# Shaping a nanobody against a bacterial DUF721 protein

The target, a bacterial DUF721 domain-containing protein: MLAWPLACGHAVSKRTRAVDFAQGILRVEVPDAGWRTELQVLAPRYLAVMNRYTSESVKRIEFVTRPEQVQR

The starting nanobody: QVQLVESGGGLVQSGDSLRLSCTASGRTISGYAMGWYRQAPGKRRELVADISSLGGTNYADSVKGRFTISRDNTKDTVYLQMNSLKPEDTAVYYCNARNFERDLDYWGKGTQVTVSS

Modelled complex:
């Protein structure tokens, strides 16, 4: 996945995982709601860093608290 | 290094209000997520409310509508306004400061809140 570890730093990258990038939206899995809430407010800084070091524009980061299987 | 000191606890009657304060020293709380936790005897410590570094809030269901967390970064202080207190709110209330980017986690010594019926 893109430059997510470079943008968020070592401590955050150890507890998170970039799981998808489509249509300018980077989806990042986080451990719980407290992580999601704080990282959401930090996201503009992370976007600026990622867009500085990648040719693909990241428009938004979406934080998800845990994977959910899609059922049909 | 952050040192957290809680104040404002005490003994009150059911239905009363209290305001807890937690003041940080050593470093500013700017950049920290802050929270209030509580622990009653024989129970696990539980989240009451937290507030992000930029002011987004989250509350336990048991306190929604009654408690309000806020922060004043210029005074390095976080507050918990507790309204409509119930005996079930009786606990030691702890202040917490976390910086996720630096993997830092600090706790205060706690302040006792006792609500009599």
């Amino acid at each position: 996945m893109l430059a997510w570890p470079l943008a968020c730093g070592h401590a955050v990258s150890k507890r998170t995982r970039a799981v998808d990038f489509a249509q300018g939206i980077l989806r990042v899995e986080v451990p719980d709601a407290g992580w999601r809430t704080e990282l959401q407010v930090l996201a503009p800084r992370y976007l600026a860093v990622m867009n500085r070091y990648t040719s693909e524009s990241v428009k938004r980061i979406e934080f998800v608290t845990r994977p959910e299987q899609v059922q049909r | 290094q952050v040192q957290l000191v809680e104040s404002g606890g005490g003994l009150v009657q059911s239905g009363d209000s209290l305001r807890l304060s937690c003041t940080a020293s050593g470093r500013t709380i700017s950049g920290y997520a802050m929270g209030w936790y509580r622990q009653a005897p024989g129970k696990r410590r539980e989240l009451v409310a937290d507030i992000s570094s930029l002011g987004g809030t989250n509350y336990a269901d048991s306190v929604k509508g009654r408690f309000t967390i806020s922060r004043d970064n210029t005074k390095d202080t976080v507050y918990l306004q507790m309204n409509s207190l119930k005996p079930e709110d009786t606990a030691v209330y702890y202040c917490n400061a976390r910086n996720f980017e630096r993997d830092l986690d600090y706790w205060g010594k706690g302040t006792q809140v006792t609500v009599s019926s």

The site is mostly helical. One stretch of the target presents G34, W35, T37, E38, V41, L42, R45 and Y46, with V12 and K14 nearby. At the start, the binder's CDR2 loop rests S52 and L54 against target V41, while S53 hydrogen-bonds to target E38. In CDR3, F100 lies against target W35 and E38, and E101 reaches target V12, L42, R45 and Y46.

Numbering is sequential along each chain and follows no antibody scheme. Each step changes the best design so far, called the template. All structures and binding effects here are computed estimates that no experiment has checked.

## The CDR2 and CDR3 contact patches

Q: What follows from changing the binder's L to S at position 54 and E to F at position 101?

A: The design comes out behind in the prediction, and the template stays. L54 had covered target V41, while E101 had formed a salt bridge with target R45 and a hydrogen bond with Y46. Serine offers less nonpolar surface, and phenylalanine can make neither polar bond. The variant has no reliable modelled placement, and either change could be responsible.

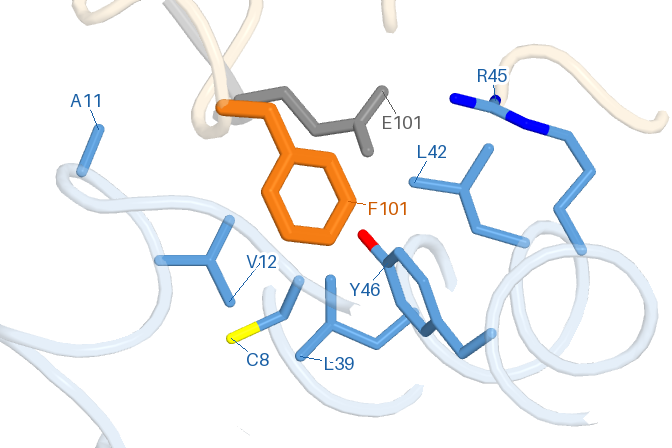
E to F at position 101, with the variant laid onto the template's pose, shows the old side chain in gray, the new in orange, and target residues including L42, R45 and Y46 in blue. Each close-up shows one of several predicted models, with close polar atoms joined by dashes; the text counts only contacts that most of the models share.

Q: How about D to F at position 50 with G to F at position 56, both in CDR2?

A: The modelled interaction gets stronger, making this the template. D50 had no steady partner, and G56 only grazed target T37. Now F50 lies against target G34 and T37, and F56 against V41. Glycine leaves room on a helix surface, so G34 plausibly welcomes a flat ring, though this step cannot divide the credit.

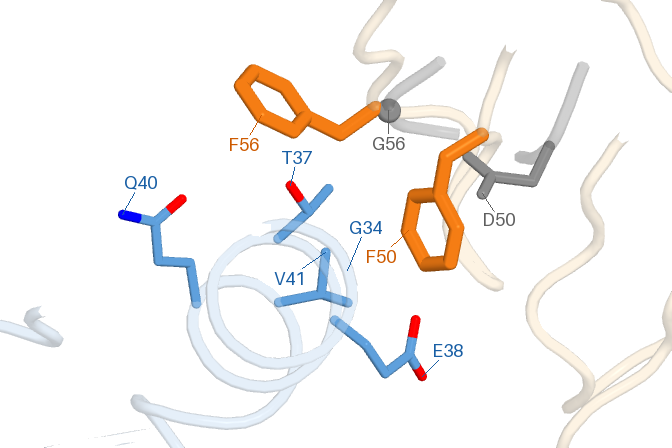
D to F at position 50 and G to F at position 56, near target G34, T37 and V41.

Q: What if F to D at position 50 accompanies E to F at position 101?

A: This is expected to be a much weaker binder, so neither change is kept. It removes both the ring over target G34 and T37 and the charge facing R45. No dependable binding arrangement emerges, perhaps because two separate patches suffer at once.

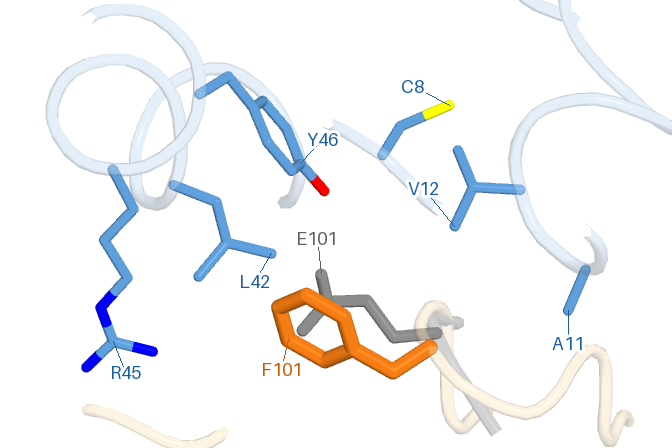
E to F at position 101, beside target L42, R45 and Y46.

Q: Where do A to F at position 33, in CDR1, and E to L at position 101 lead?

A: Far behind in the prediction, and the template stands. Binder A33 only brushed target E38, and a ring might crowd that spot. Leucine could suit target V12 and L42 but cannot replace the polar bonds to R45 and Y46. Without a trustworthy pose, both explanations remain guesses.

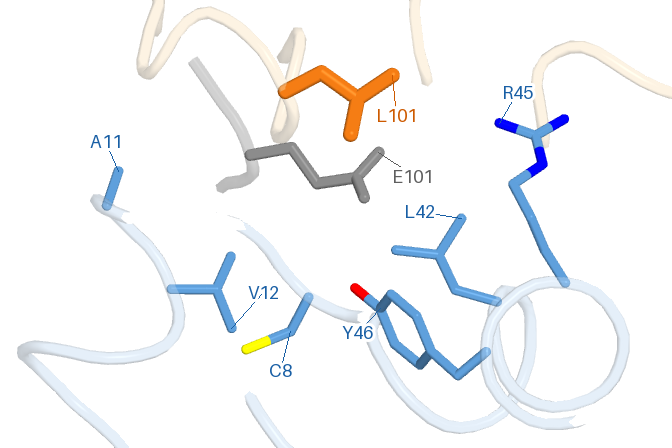
E to L at position 101, among target V12, L42, R45 and Y46.

Q: What comes of F to Q at position 50 with E to F at position 101?

A: The modelled interaction weakens, and the pair is dropped. The new contacts are uncertain, but flexible, polar glutamine probably covers target G34 and T37 less well than a ring, while target R45 again loses its acidic partner.

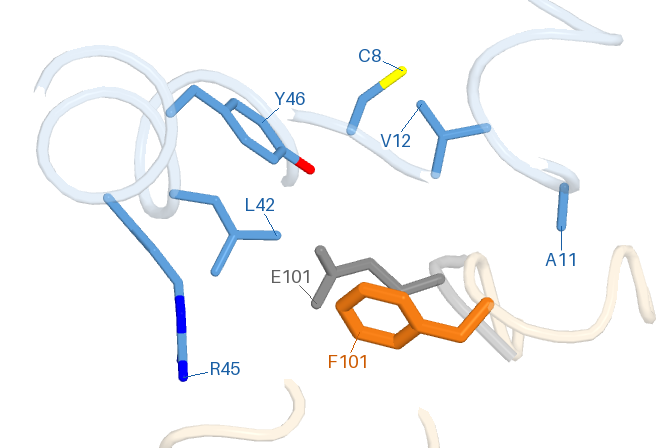
E to F at position 101, with target V12, R45 and Y46 nearby.

Q: What does F to E at position 100 do by itself?

A: It puts the design far behind in the prediction, so F100 stays. This CDR3 ring had rested on target G34, W35 and E38, and with glutamate the binder cannot be placed reliably. A likely reason is that the change removes nonpolar packing and brings a negative charge close to the acidic E38.

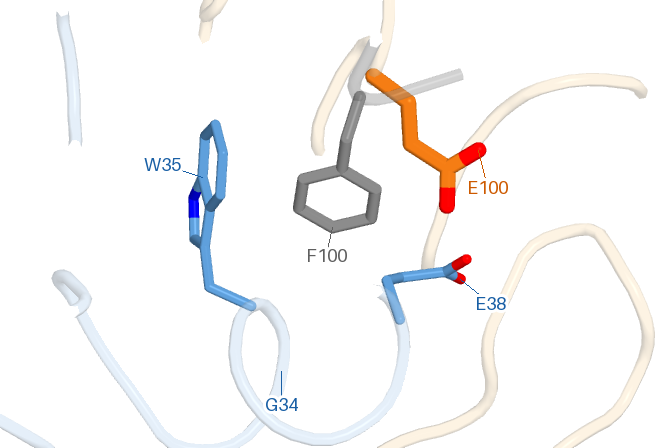
F to E at position 100, next to target G34, W35 and E38.

Q: How does the binder fare with F to S at position 50 and L to F at position 54?

A: It is expected to bind more weakly, and the template holds. F50 had covered target G34 and T37, and L54 had met V41. Where their replacements sit is unresolved, but adding a ring elsewhere in CDR2 apparently does not make up for removing this one.

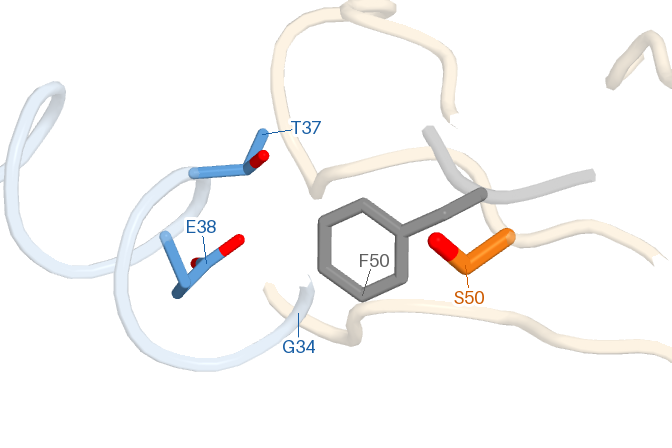
F to S at position 50, facing target G34, T37 and E38.

Q: What happens with only E to Q at position 101?

A: The modelled interaction gets much weaker, and E101 is retained. Glutamine has nearly the same shape and could still hydrogen-bond to target Y46, but it lacks the charge for a salt bridge with R45. The variant finds no convincing pose, which suggests that the charge itself matters.

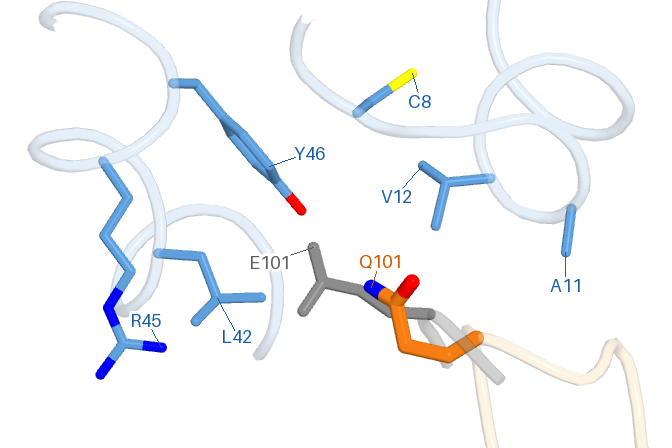
E to Q at position 101, near target L42, R45 and Y46.

## The flanks of the site and the patches between them

Q: What is the effect of N to F at position 58, in CDR2?

A: The design comes out ahead in the prediction and becomes the template. N58 only skimmed target A33, R36 and T37, whereas F58 settles against target A33. Covering that alanine's methyl group with a nonpolar side chain is a plausible source of the gain.

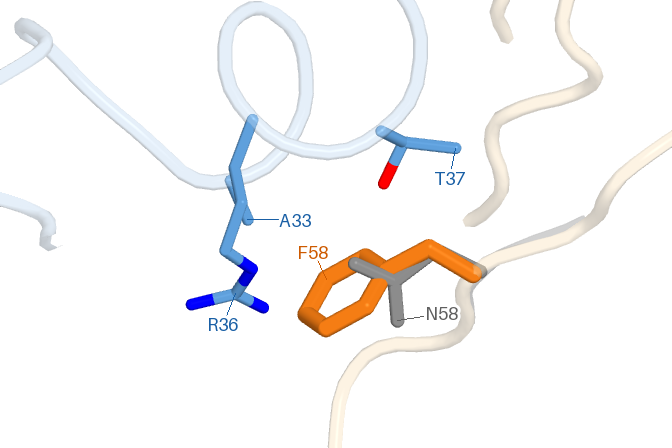
N to F at position 58, beside target A33, R36 and T37.

Q: And F to L at position 58?

A: Predicted binding is about level, so the template keeps F58. Leucine rests on target A33 just as the ring does. This suggests that the spot rewards nonpolar contact without requiring an aromatic group.

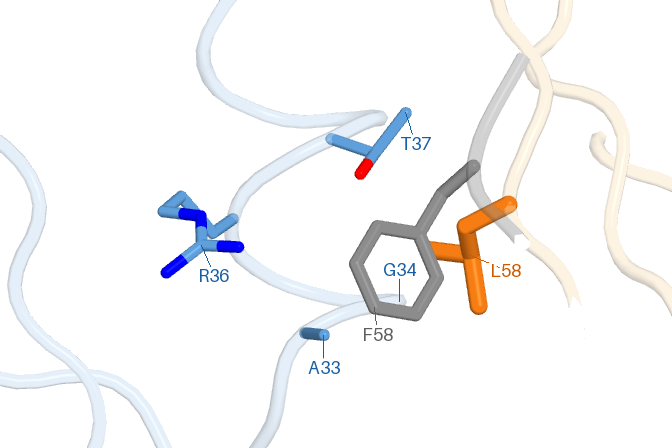
F to L at position 58, near target A33, G34, R36 and T37.

Q: With F58 in place, what results from F to D at position 50 and E to F at position 101?

A: The pair again falls far behind in the prediction and is discarded. In this template F50 touches target G34, T37 and E38, and E101 still bonds to R45 and Y46. Their replacements leave the binder without a credible placement, so F58 seems unable to compensate.

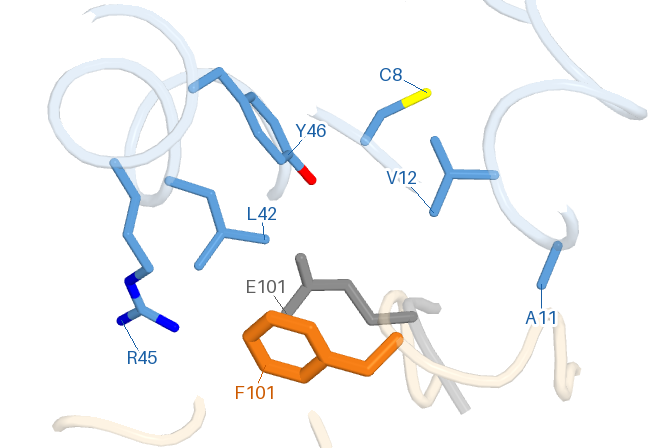
E to F at position 101, alongside target V12, L42, R45 and Y46.

Q: What about D to N at position 103, in CDR3?

A: A weaker binder is expected, and D103 stays. The aspartate forms a salt bridge with target K14, while asparagine loses it and makes only glancing contact with target A11. Because the two side chains are so close in size, the missing charge is the likely cause.

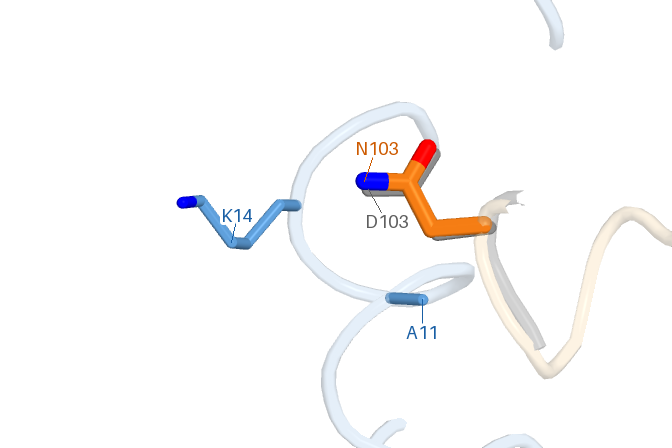
D to N at position 103, with target A11 and K14.

Q: How do F to H at position 50 and E to I at position 101 turn out?

A: The modelled interaction weakens sharply, leaving the template unchanged. Histidine offers target G34, T37 and E38 a smaller, more polar ring, and isoleucine offers R45 no charge. The pose is too uncertain to read, and the pair does not reveal whether histidine alone would be tolerated.

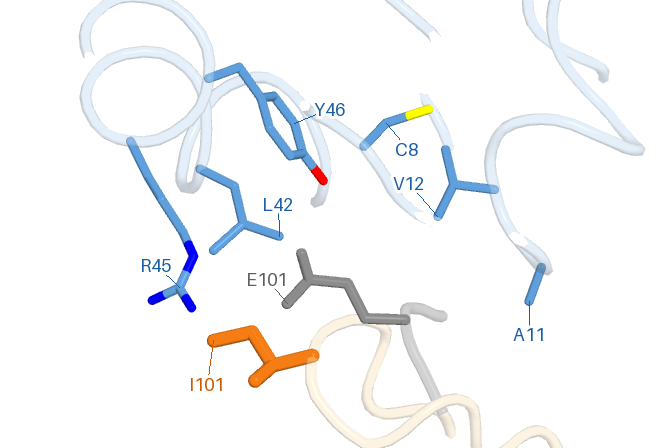
E to I at position 101, beside target L42, R45 and Y46.

## The helix face around target T37 and E38

Q: What does F to S at position 50 do on its own?

A: The design lands far behind in the prediction, so F50 remains. Serine is probably too small to cover target G34, T37 and E38 as the ring does, and no reliable complex emerges. The drop is larger than when this change came with L to F at position 54, but the templates differ, so F54 cannot be credited with softening it.

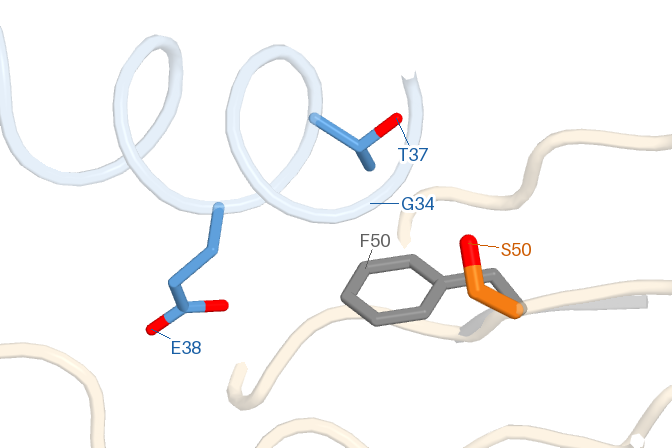
F to S at position 50, next to target G34, T37 and E38.

Q: What follows from S to H at position 53, in CDR2?

A: This is expected to be a stronger binder, and it takes over as the template. Histidine keeps serine's hydrogen bonding to target E38, including the backbone bond, and adds packing against E38, V41 and L42. Binder A33 also comes to rest on target E38. The benefit probably lies in covering more surface while preserving the polar contacts.

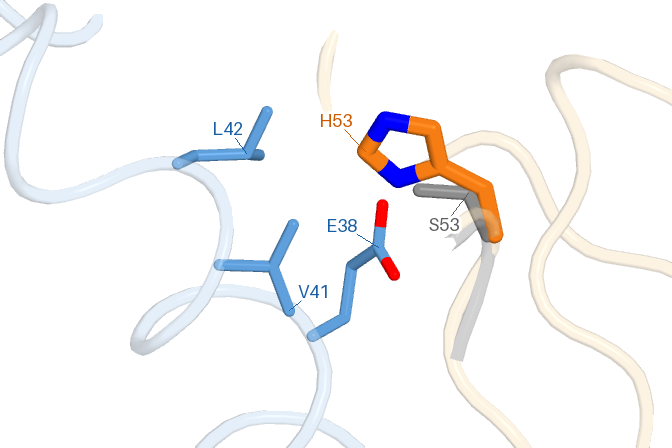
S to H at position 53, among target E38, V41 and L42.

Q: What if F to Q at position 56 joins F to I at position 100?

A: The modelled interaction strengthens, and both changes enter the template. Q56 lies on target V41 as F56 did. F100 had met target W35 and E38, and I100 keeps those while reaching V12, L39 and L42, suggesting that a branched side chain fits this nonpolar patch more closely.

Elsewhere, binder framework residue Y37 gains a hydrogen bond to target D32, framework L47 meets target A33, and binder F58 reaches target T37. Binder E101 loses its contact with target V12. Neither change is tested alone, so the gain belongs to the pair.

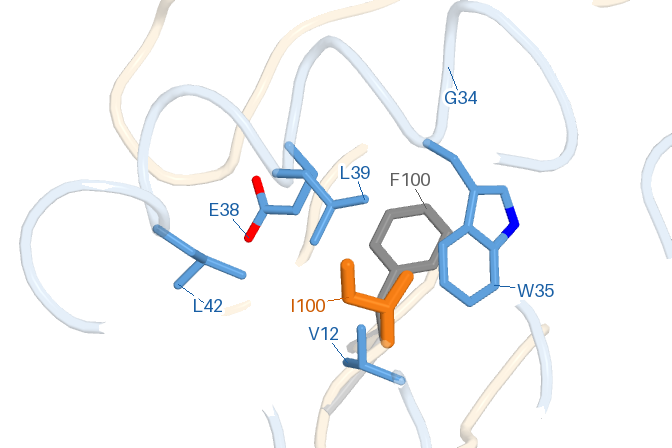
F to I at position 100, surrounded by target V12, W35, E38, L39 and L42.

Q: On this template, what comes of F to D at position 50?

A: It comes out behind in the prediction, and F50 is kept. Aspartate touches target T37 and hydrogen-bonds to it, but gives up G34. The contacts just gained by binder Y37, L47 and F58 disappear, although H53 picks up target L42 and E101 regains V12. The new hydrogen bond appears to be worth less than the ring and the contacts around it.

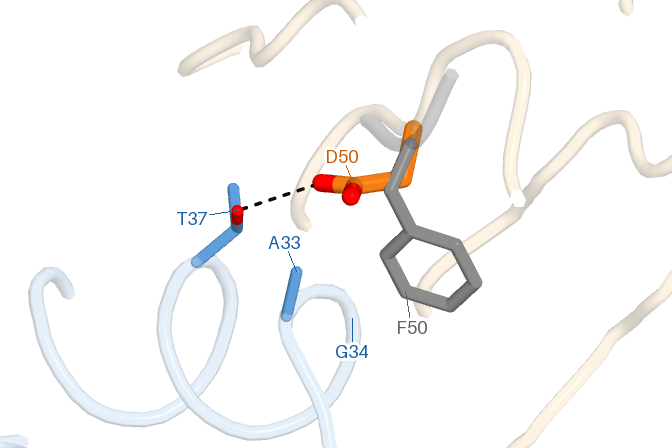
F to D at position 50, near target A33, G34 and T37.

## The interface as a whole

The best design overall: QVQLVESGGGLVQSGDSLRLSCTASGRTISGYAMGWYRQAPGKRRELVAFISHLGQTFYADSVKGRFTISRDNTKDTVYLQMNSLKPEDTAVYYCNARNIERDLDYWGKGTQVTVSS

It carries D to F at position 50, S to H at position 53, G to Q at position 56 (by way of F), N to F at position 58 and F to I at position 100. It comes out far ahead of the starting nanobody in the prediction, with a confidently modelled interface.

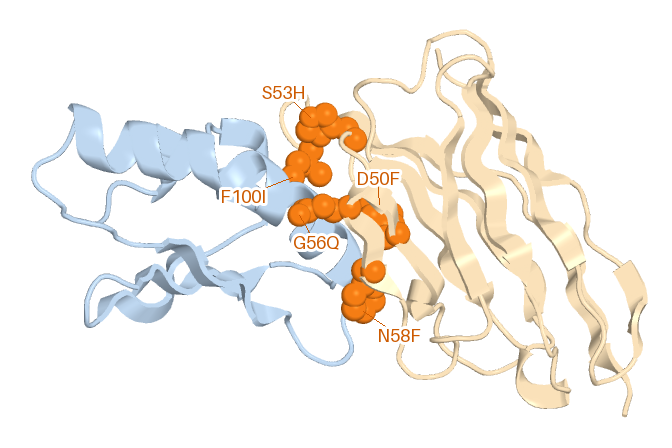
The whole final complex, with the target in pale blue, the binder in pale orange and the side chains that differ from the start as orange spheres.

For this target, the predictions favor nonpolar coverage of the helix face, supported by well-placed charges. In CDR3, that means glutamate at position 101 for target R45 and Y46, and aspartate at 103 for target K14. Position 100 calls for a hydrophobic side chain, with isoleucine reaching across target V12, W35, L39 and L42. Binder R98 also forms a salt bridge with target D32, though no step tests its importance.

In CDR2, the predictions favor phenylalanine at position 50 over target G34 and T37, histidine at 53 to bond and pack with target E38, and phenylalanine or leucine at 58 against target A33. Binder S52, L54 and Q56 cover target V41, and position 56 need not be aromatic.

They argue against neutralizing the acids at 101 and 103, even with amides of the same shape, against placing an acid at 100 beside target E38, and against trading the ring at 50 for a small polar or acidic side chain.